# Fitting a nanobody to an IS110 family transposase

A tryptophan on a helix, flanked by an arginine and a histidine, marks this site on an IS110 family transposase from the Terrabacteria group. The binder is a nanobody, and both chains are numbered sequentially, without an antibody numbering scheme.

Target: MTKSCNHSDLANAALFRVVIVRMRWHEPTKTYVARRTVQRLSKREIIRCLKRYVAREIYHLICKPHPTPEVPDVSHA

Starting nanobody: QLQLVESGGGLVQAGGSMRLSCAASRNIANLYMGWHRQAPGKQRELVAKIYYDGTIYADSVKGRFTISRDNTKNTVYLQMNSLKVEDTAVYYCAAADAYTGTEYWGQGTQVTVSS

In silico complex, binder last:
Amino acid sequence: MTKSCNHSDLANAALFRVVIVRMRWHEPTKTYVARRTVQRLSKREIIRCLKRYVAREIYHLICKPHPTPEVPDVSHA
Amino acid sequence: QLQLVESGGGLVQAGGSMRLSCAASRNIANLYMGWHRQAPGKQRELVAKIYYDGTIYADSVKGRFTISRDNTKNTVYLQMNSLKVEDTAVYYCAAADAYTGTEYWGQGTQVTVSS
């Protein structure tokens, strides 16, 4: 996957693959799908919601700000 | 890419025990790992999976089978006790990466339980 800090750069196909794998393997995702199905969301709507969640998660893993370091001594630089 | 190689299968008498191993070609610490099986003429089914700090077992194997992992050896195990003829199947090691959406499968190892 090409690294990117822009949400529009996250490929829809890659997000779909992640969602599908999570729906098959990740128990909290399975619980979410079951709950939303009871709430009568369509499979397409559920996948769309999961794609947005995954995109946000990946954005924070790749693009979150570095911890603020100690301020260096600017007199030397 | 991840390569998975199963070993430990074979012929065993009912009531016996067997341990399957799955060696991975790289680090598995952040992967879902699991065992599935497929008997002739049946659909492939989950036997056990392990992720981070949790395990899930099929009802048919609870109390008899134990999945474990050794991340320092990149290896996952399936300890099978009190084997029954119905446990006869090809057993597959599988892995899933929940961040890239990639699944990996081994070639399978035959387990045959004779009465």

All structures and effects here are computed, and none has been confirmed by experiment.

The tryptophan is the target's W25. At the start, the binder's Y32, H36, K49, A94 and A96 lie against it, and E103 hydrogen-bonds to it. Each trial alters the working design, the best one so far, and is compared with it.

1. What does G101Y in the binder's CDR3 do? Predicted binding is far weaker. G101 only grazes the target's R17, V18 and V21, and with tyrosine the nanobody has no reliable placement. There may be too little room for a ring beside this helix.

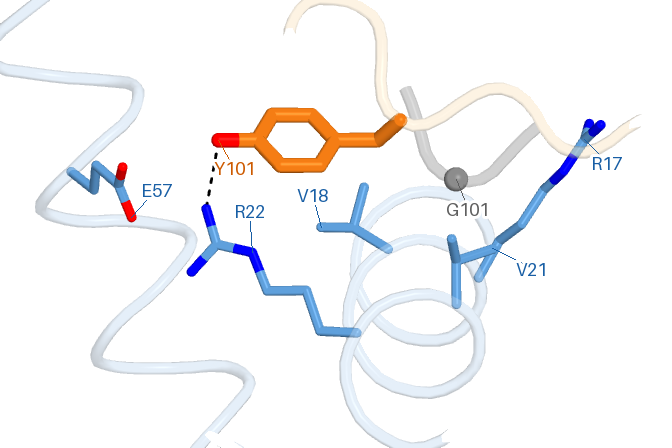
G101Y beside target R17, V18, V21, R22 and E57, with the old side chain gray, the new one orange and target residues blue. Dashes in these pictures mark polar contacts in a single prediction; some don't hold up in repeat predictions, and the text doesn't count them.

2. What if G101Y comes with Y32I in CDR1? The pair greatly weakens predicted binding. The binder's Y32 rests against target W25 and H26, while the variant yields no dependable complex. Since G101Y alone has a similar result, the effect of isoleucine cannot be separated out.

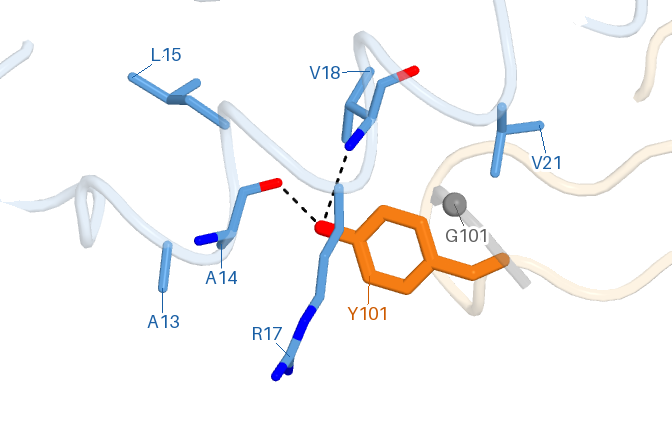
G101Y with target A13, A14, L15, R17, V18 and V21.

3. How does G101L fare? Again, predicted binding is much weaker, and the fit is uncertain. Leucine is a chemical match for the target's nonpolar V18 and V21, yet it fares like tyrosine. This suggests that position 101 needs glycine's small size or backbone freedom.

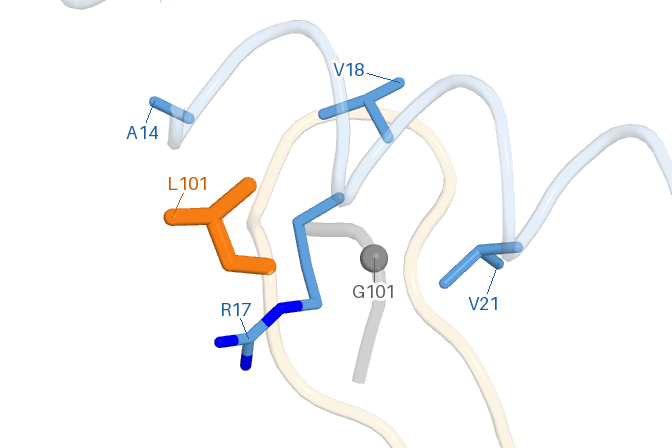
G101L with target A14, R17, V18 and V21.

4. What follows from A96M in CDR3? The swap leaves predicted binding far weaker. The binder's A96 sets its methyl group against target W25, and no convincing arrangement emerges with methionine. The longer side chain probably crowds the tryptophan.

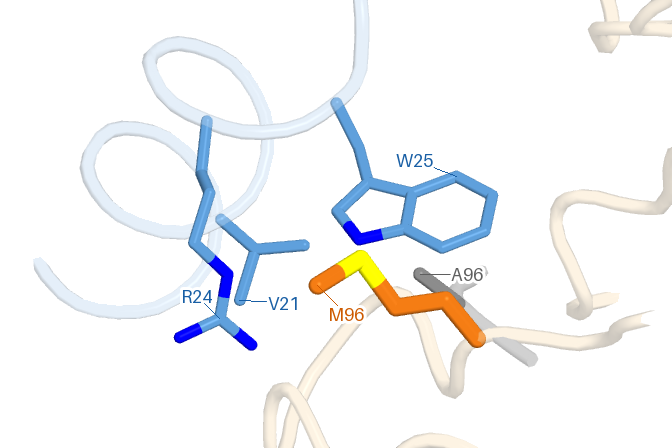
A96M with target V21, R24 and W25.

5. What happens with K49Y in CDR2? Predicted binding weakens sharply. The binder's K49 lies against target W25 and E27, hydrogen-bonds to the W25 backbone and forms a salt bridge with E27. Tyrosine cannot supply that positive charge, which may be why the variant has no clear placement.

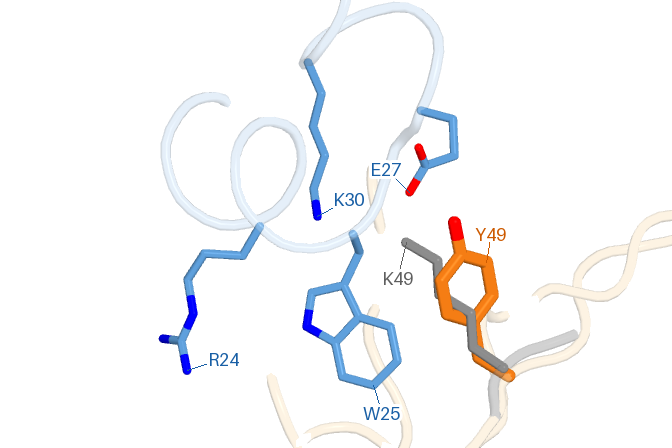
K49Y laid onto the earlier design's pose, with target R24, W25, E27 and K30.

6. What do D97F and A98P do together in CDR3? Predicted binding is stronger, and both enter the working design. Position 97 still only brushes target V21, and position 98 keeps its backbone hydrogen bond to R22. Elsewhere, the binder's Y32 gains contact with target V21 and R22, and its Y99 with target I58. Proline may stiffen the loop in a useful shape, or replacing aspartate may help it settle, but neither swap is tested alone.

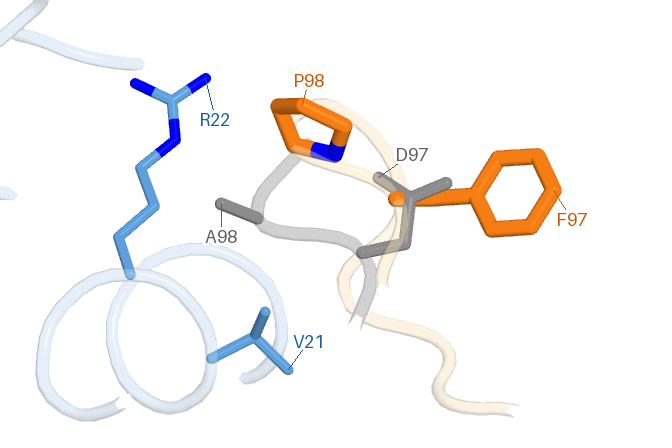
D97F and A98P with target V21 and R22.

7. How does the working design respond to K49L? Its predicted binding becomes far weaker. Leucine is nonpolar and can replace neither lysine's salt bridge to target E27 nor its hydrogen bond to the W25 backbone. As with tyrosine, no reliable complex appears, suggesting that lysine's charged tip matters even with the target's positive K30 nearby.

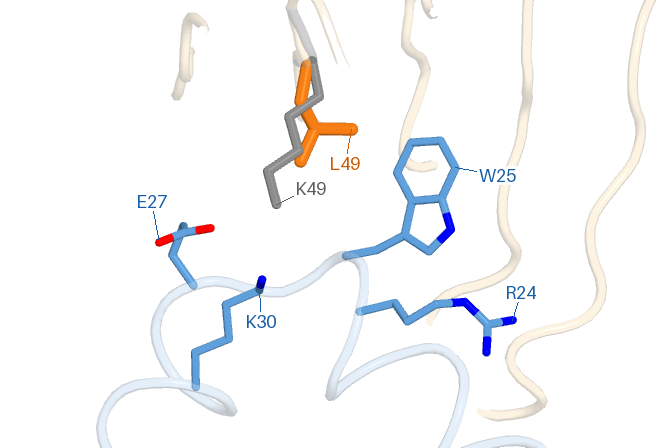
K49L laid onto the earlier design's pose, with target R24, W25, E27 and K30.

8. What is the effect of Y52F in CDR2? Much weaker predicted binding results. The binder's Y52 has no consistent contact with the target, yet removing its hydroxyl leaves the nanobody's position uncertain. The contacts do not explain this.

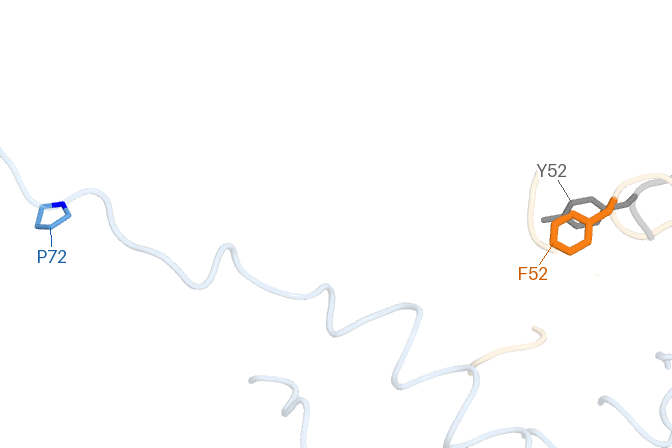
Y52F with target P72.

9. What does P98W do in CDR3? It makes predicted binding far weaker. Both alanine and proline here allow a backbone hydrogen bond to target R22, whereas tryptophan gives no trustworthy fit. Its bulk, perhaps together with the loss of proline's rigidity, may disturb the loop.

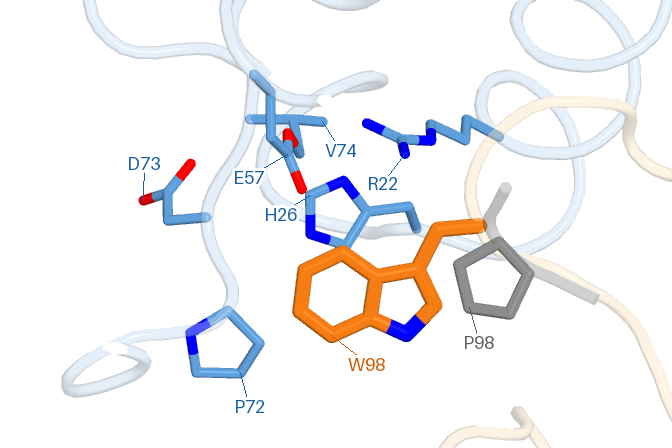
P98W laid onto the earlier design's pose, with target R22, H26, E57, P72, D73 and V74.

10. What comes of pairing K49L with A96V? Predicted binding is much weaker. Both original binder residues touch target W25, and the variant lacks a dependable placement. K49L alone is enough for such a loss, so this trial says little about valine at 96.

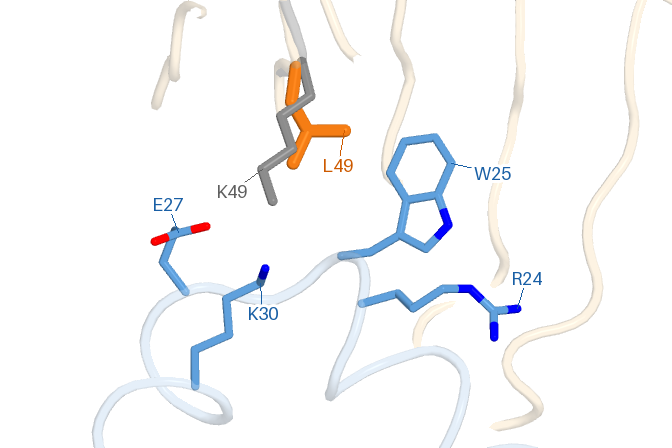
K49L from the paired swap, laid onto the earlier design's pose, with target R24, W25, E27 and K30.

11. How does G54S in CDR2 turn out? It strengthens predicted binding and joins the working design. Neither glycine nor serine makes lasting contact with the target, so the contacts offer no explanation. An effect on the loop's shape is one possibility.

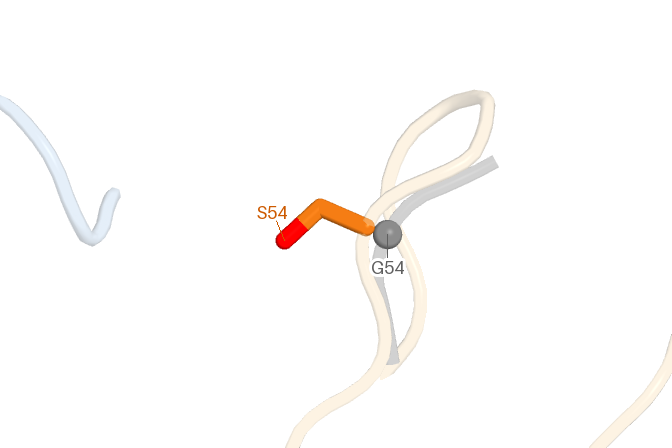
G54S, with no target residue close enough to be drawn.

12. What changes with Y32F in CDR1? Predicted binding is stronger, and the swap is kept. Phenylalanine sits against the same target residues as tyrosine: V21, R22, W25 and H26. The ring appears to do the useful work, and the hydroxyl may have been costly to shield from water.

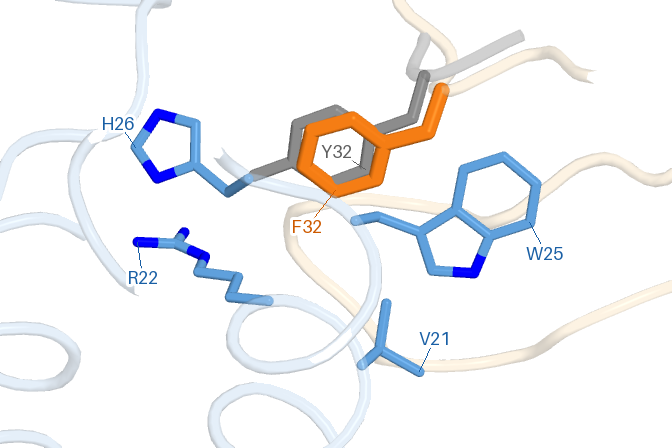
Y32F with target V21, R22, W25 and H26.

13. What does E103H in CDR3 bring? Predicted binding turns far weaker. The binder's E103 forms a salt bridge with target R24 and a hydrogen bond with W25. Histidine is mostly neutral and differently shaped, so it probably cannot serve both partners, and the variant has no reliable fit.

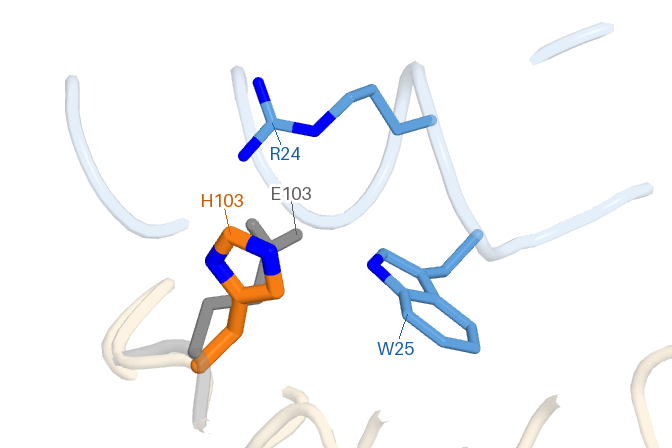
E103H laid onto the earlier design's pose, with target R24 and W25.

14. Where does Y99N in CDR3 lead? Predicted binding is about the same, and the working design keeps Y99. Tyrosine lies against target E57, L61 and P69, with hydrogen bonds to E57 and the P67 backbone. Asparagine gives these up and hydrogen-bonds to target R22 instead. The new bond may compensate, or tyrosine's contacts may contribute less than their extent suggests.

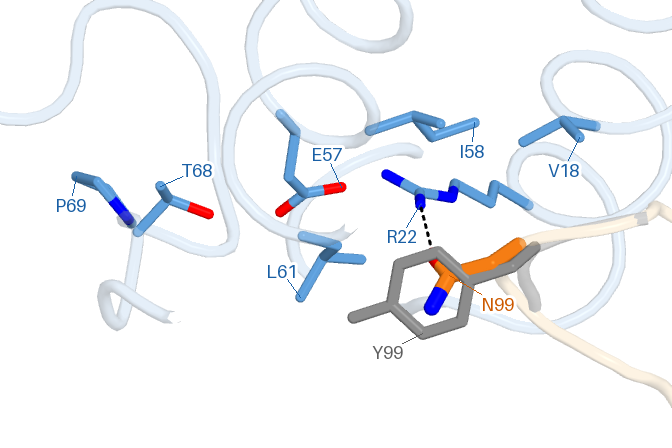
Y99N with target V18, R22, E57, I58, L61, T68 and P69.

15. How do M33F in CDR1 and E103F in CDR3 fare together? They leave predicted binding much weaker. The binder's M33 only skims target W25, while E103 makes polar bonds to R24 and W25 that phenylalanine cannot reproduce. Losing those could account for the uncertain placement, in line with E103H, though M33F may contribute.

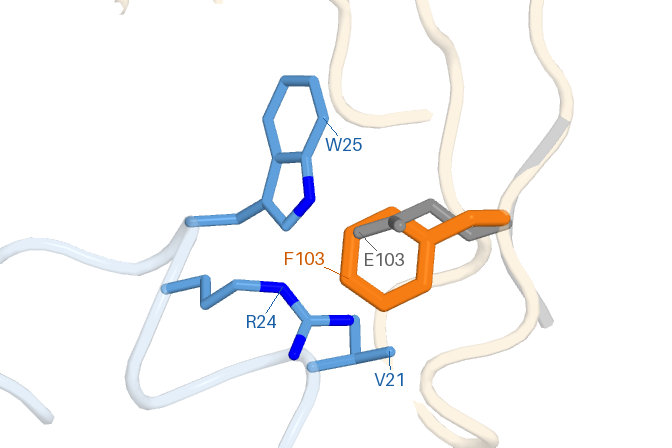
E103F laid onto the earlier design's pose, with target V21, R24 and W25.

16. What results from A96F in CDR3? Predicted binding is far weaker. Alanine fits against target W25, but phenylalanine gives no credible complex. Aromatic rings can stack favorably, yet this result and A96M both suggest that the space is too tight for a large side chain.

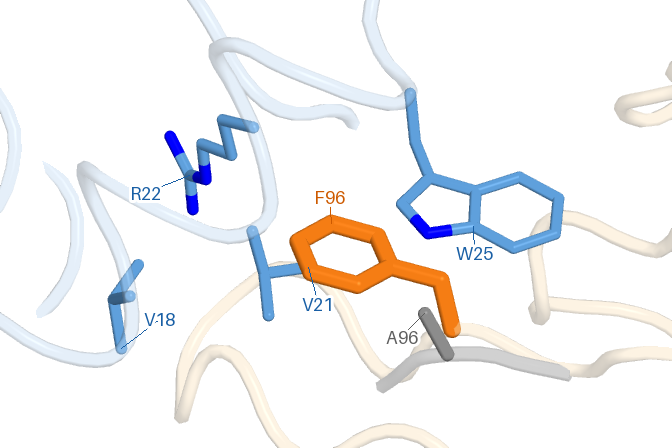
A96F laid onto the earlier design's pose, with target V18, V21, R22 and W25.

The best design is the one from trial 12, carrying Y32F, G54S, D97F and A98P. Its predicted binding is far stronger than that of the starting nanobody, and its interface is modelled with moderate confidence.

Final nanobody: QLQLVESGGGLVQAGGSMRLSCAASRNIANLFMGWHRQAPGKQRELVAKIYYDSTIYADSVKGRFTISRDNTKNTVYLQMNSLKVEDTAVYYCAAAFPYTGTEYWGQGTQVTVSS

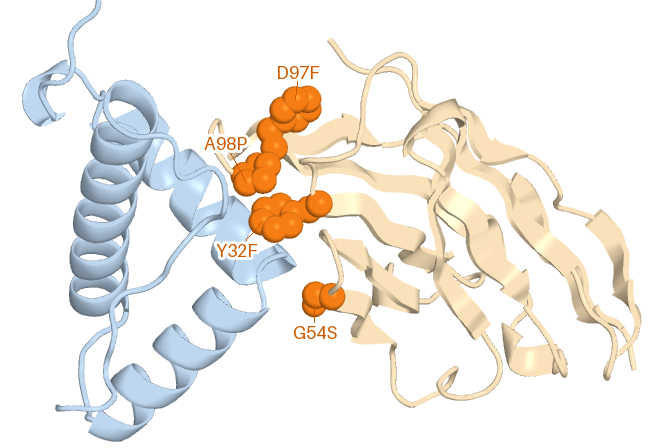
The whole final complex, with the target pale blue, the binder pale orange and the side chains that differ from the start as orange spheres.

The predictions favor a binder that surrounds the target's W25 without crowding it. On the binder, that means a ring at 32, preferably phenylalanine, and a small alanine at 96, with H36 and A94 completing the packing, though neither is varied here. They also favor complementary charges on either side: lysine at 49 for target E27 and the nearby backbone, and glutamate at 103 for target R24 and W25.

In the binder's CDR3, the preferred choices are F97 and P98 as a pair and glycine at 101, while 99 accepts tyrosine or asparagine. In CDR2, Y52 and S54 are favored despite making no steady contact. The predictions argue against bulky side chains at 96, 98 and 101, against giving up the charge at 49 or 103, and against removing the hydroxyl at 52.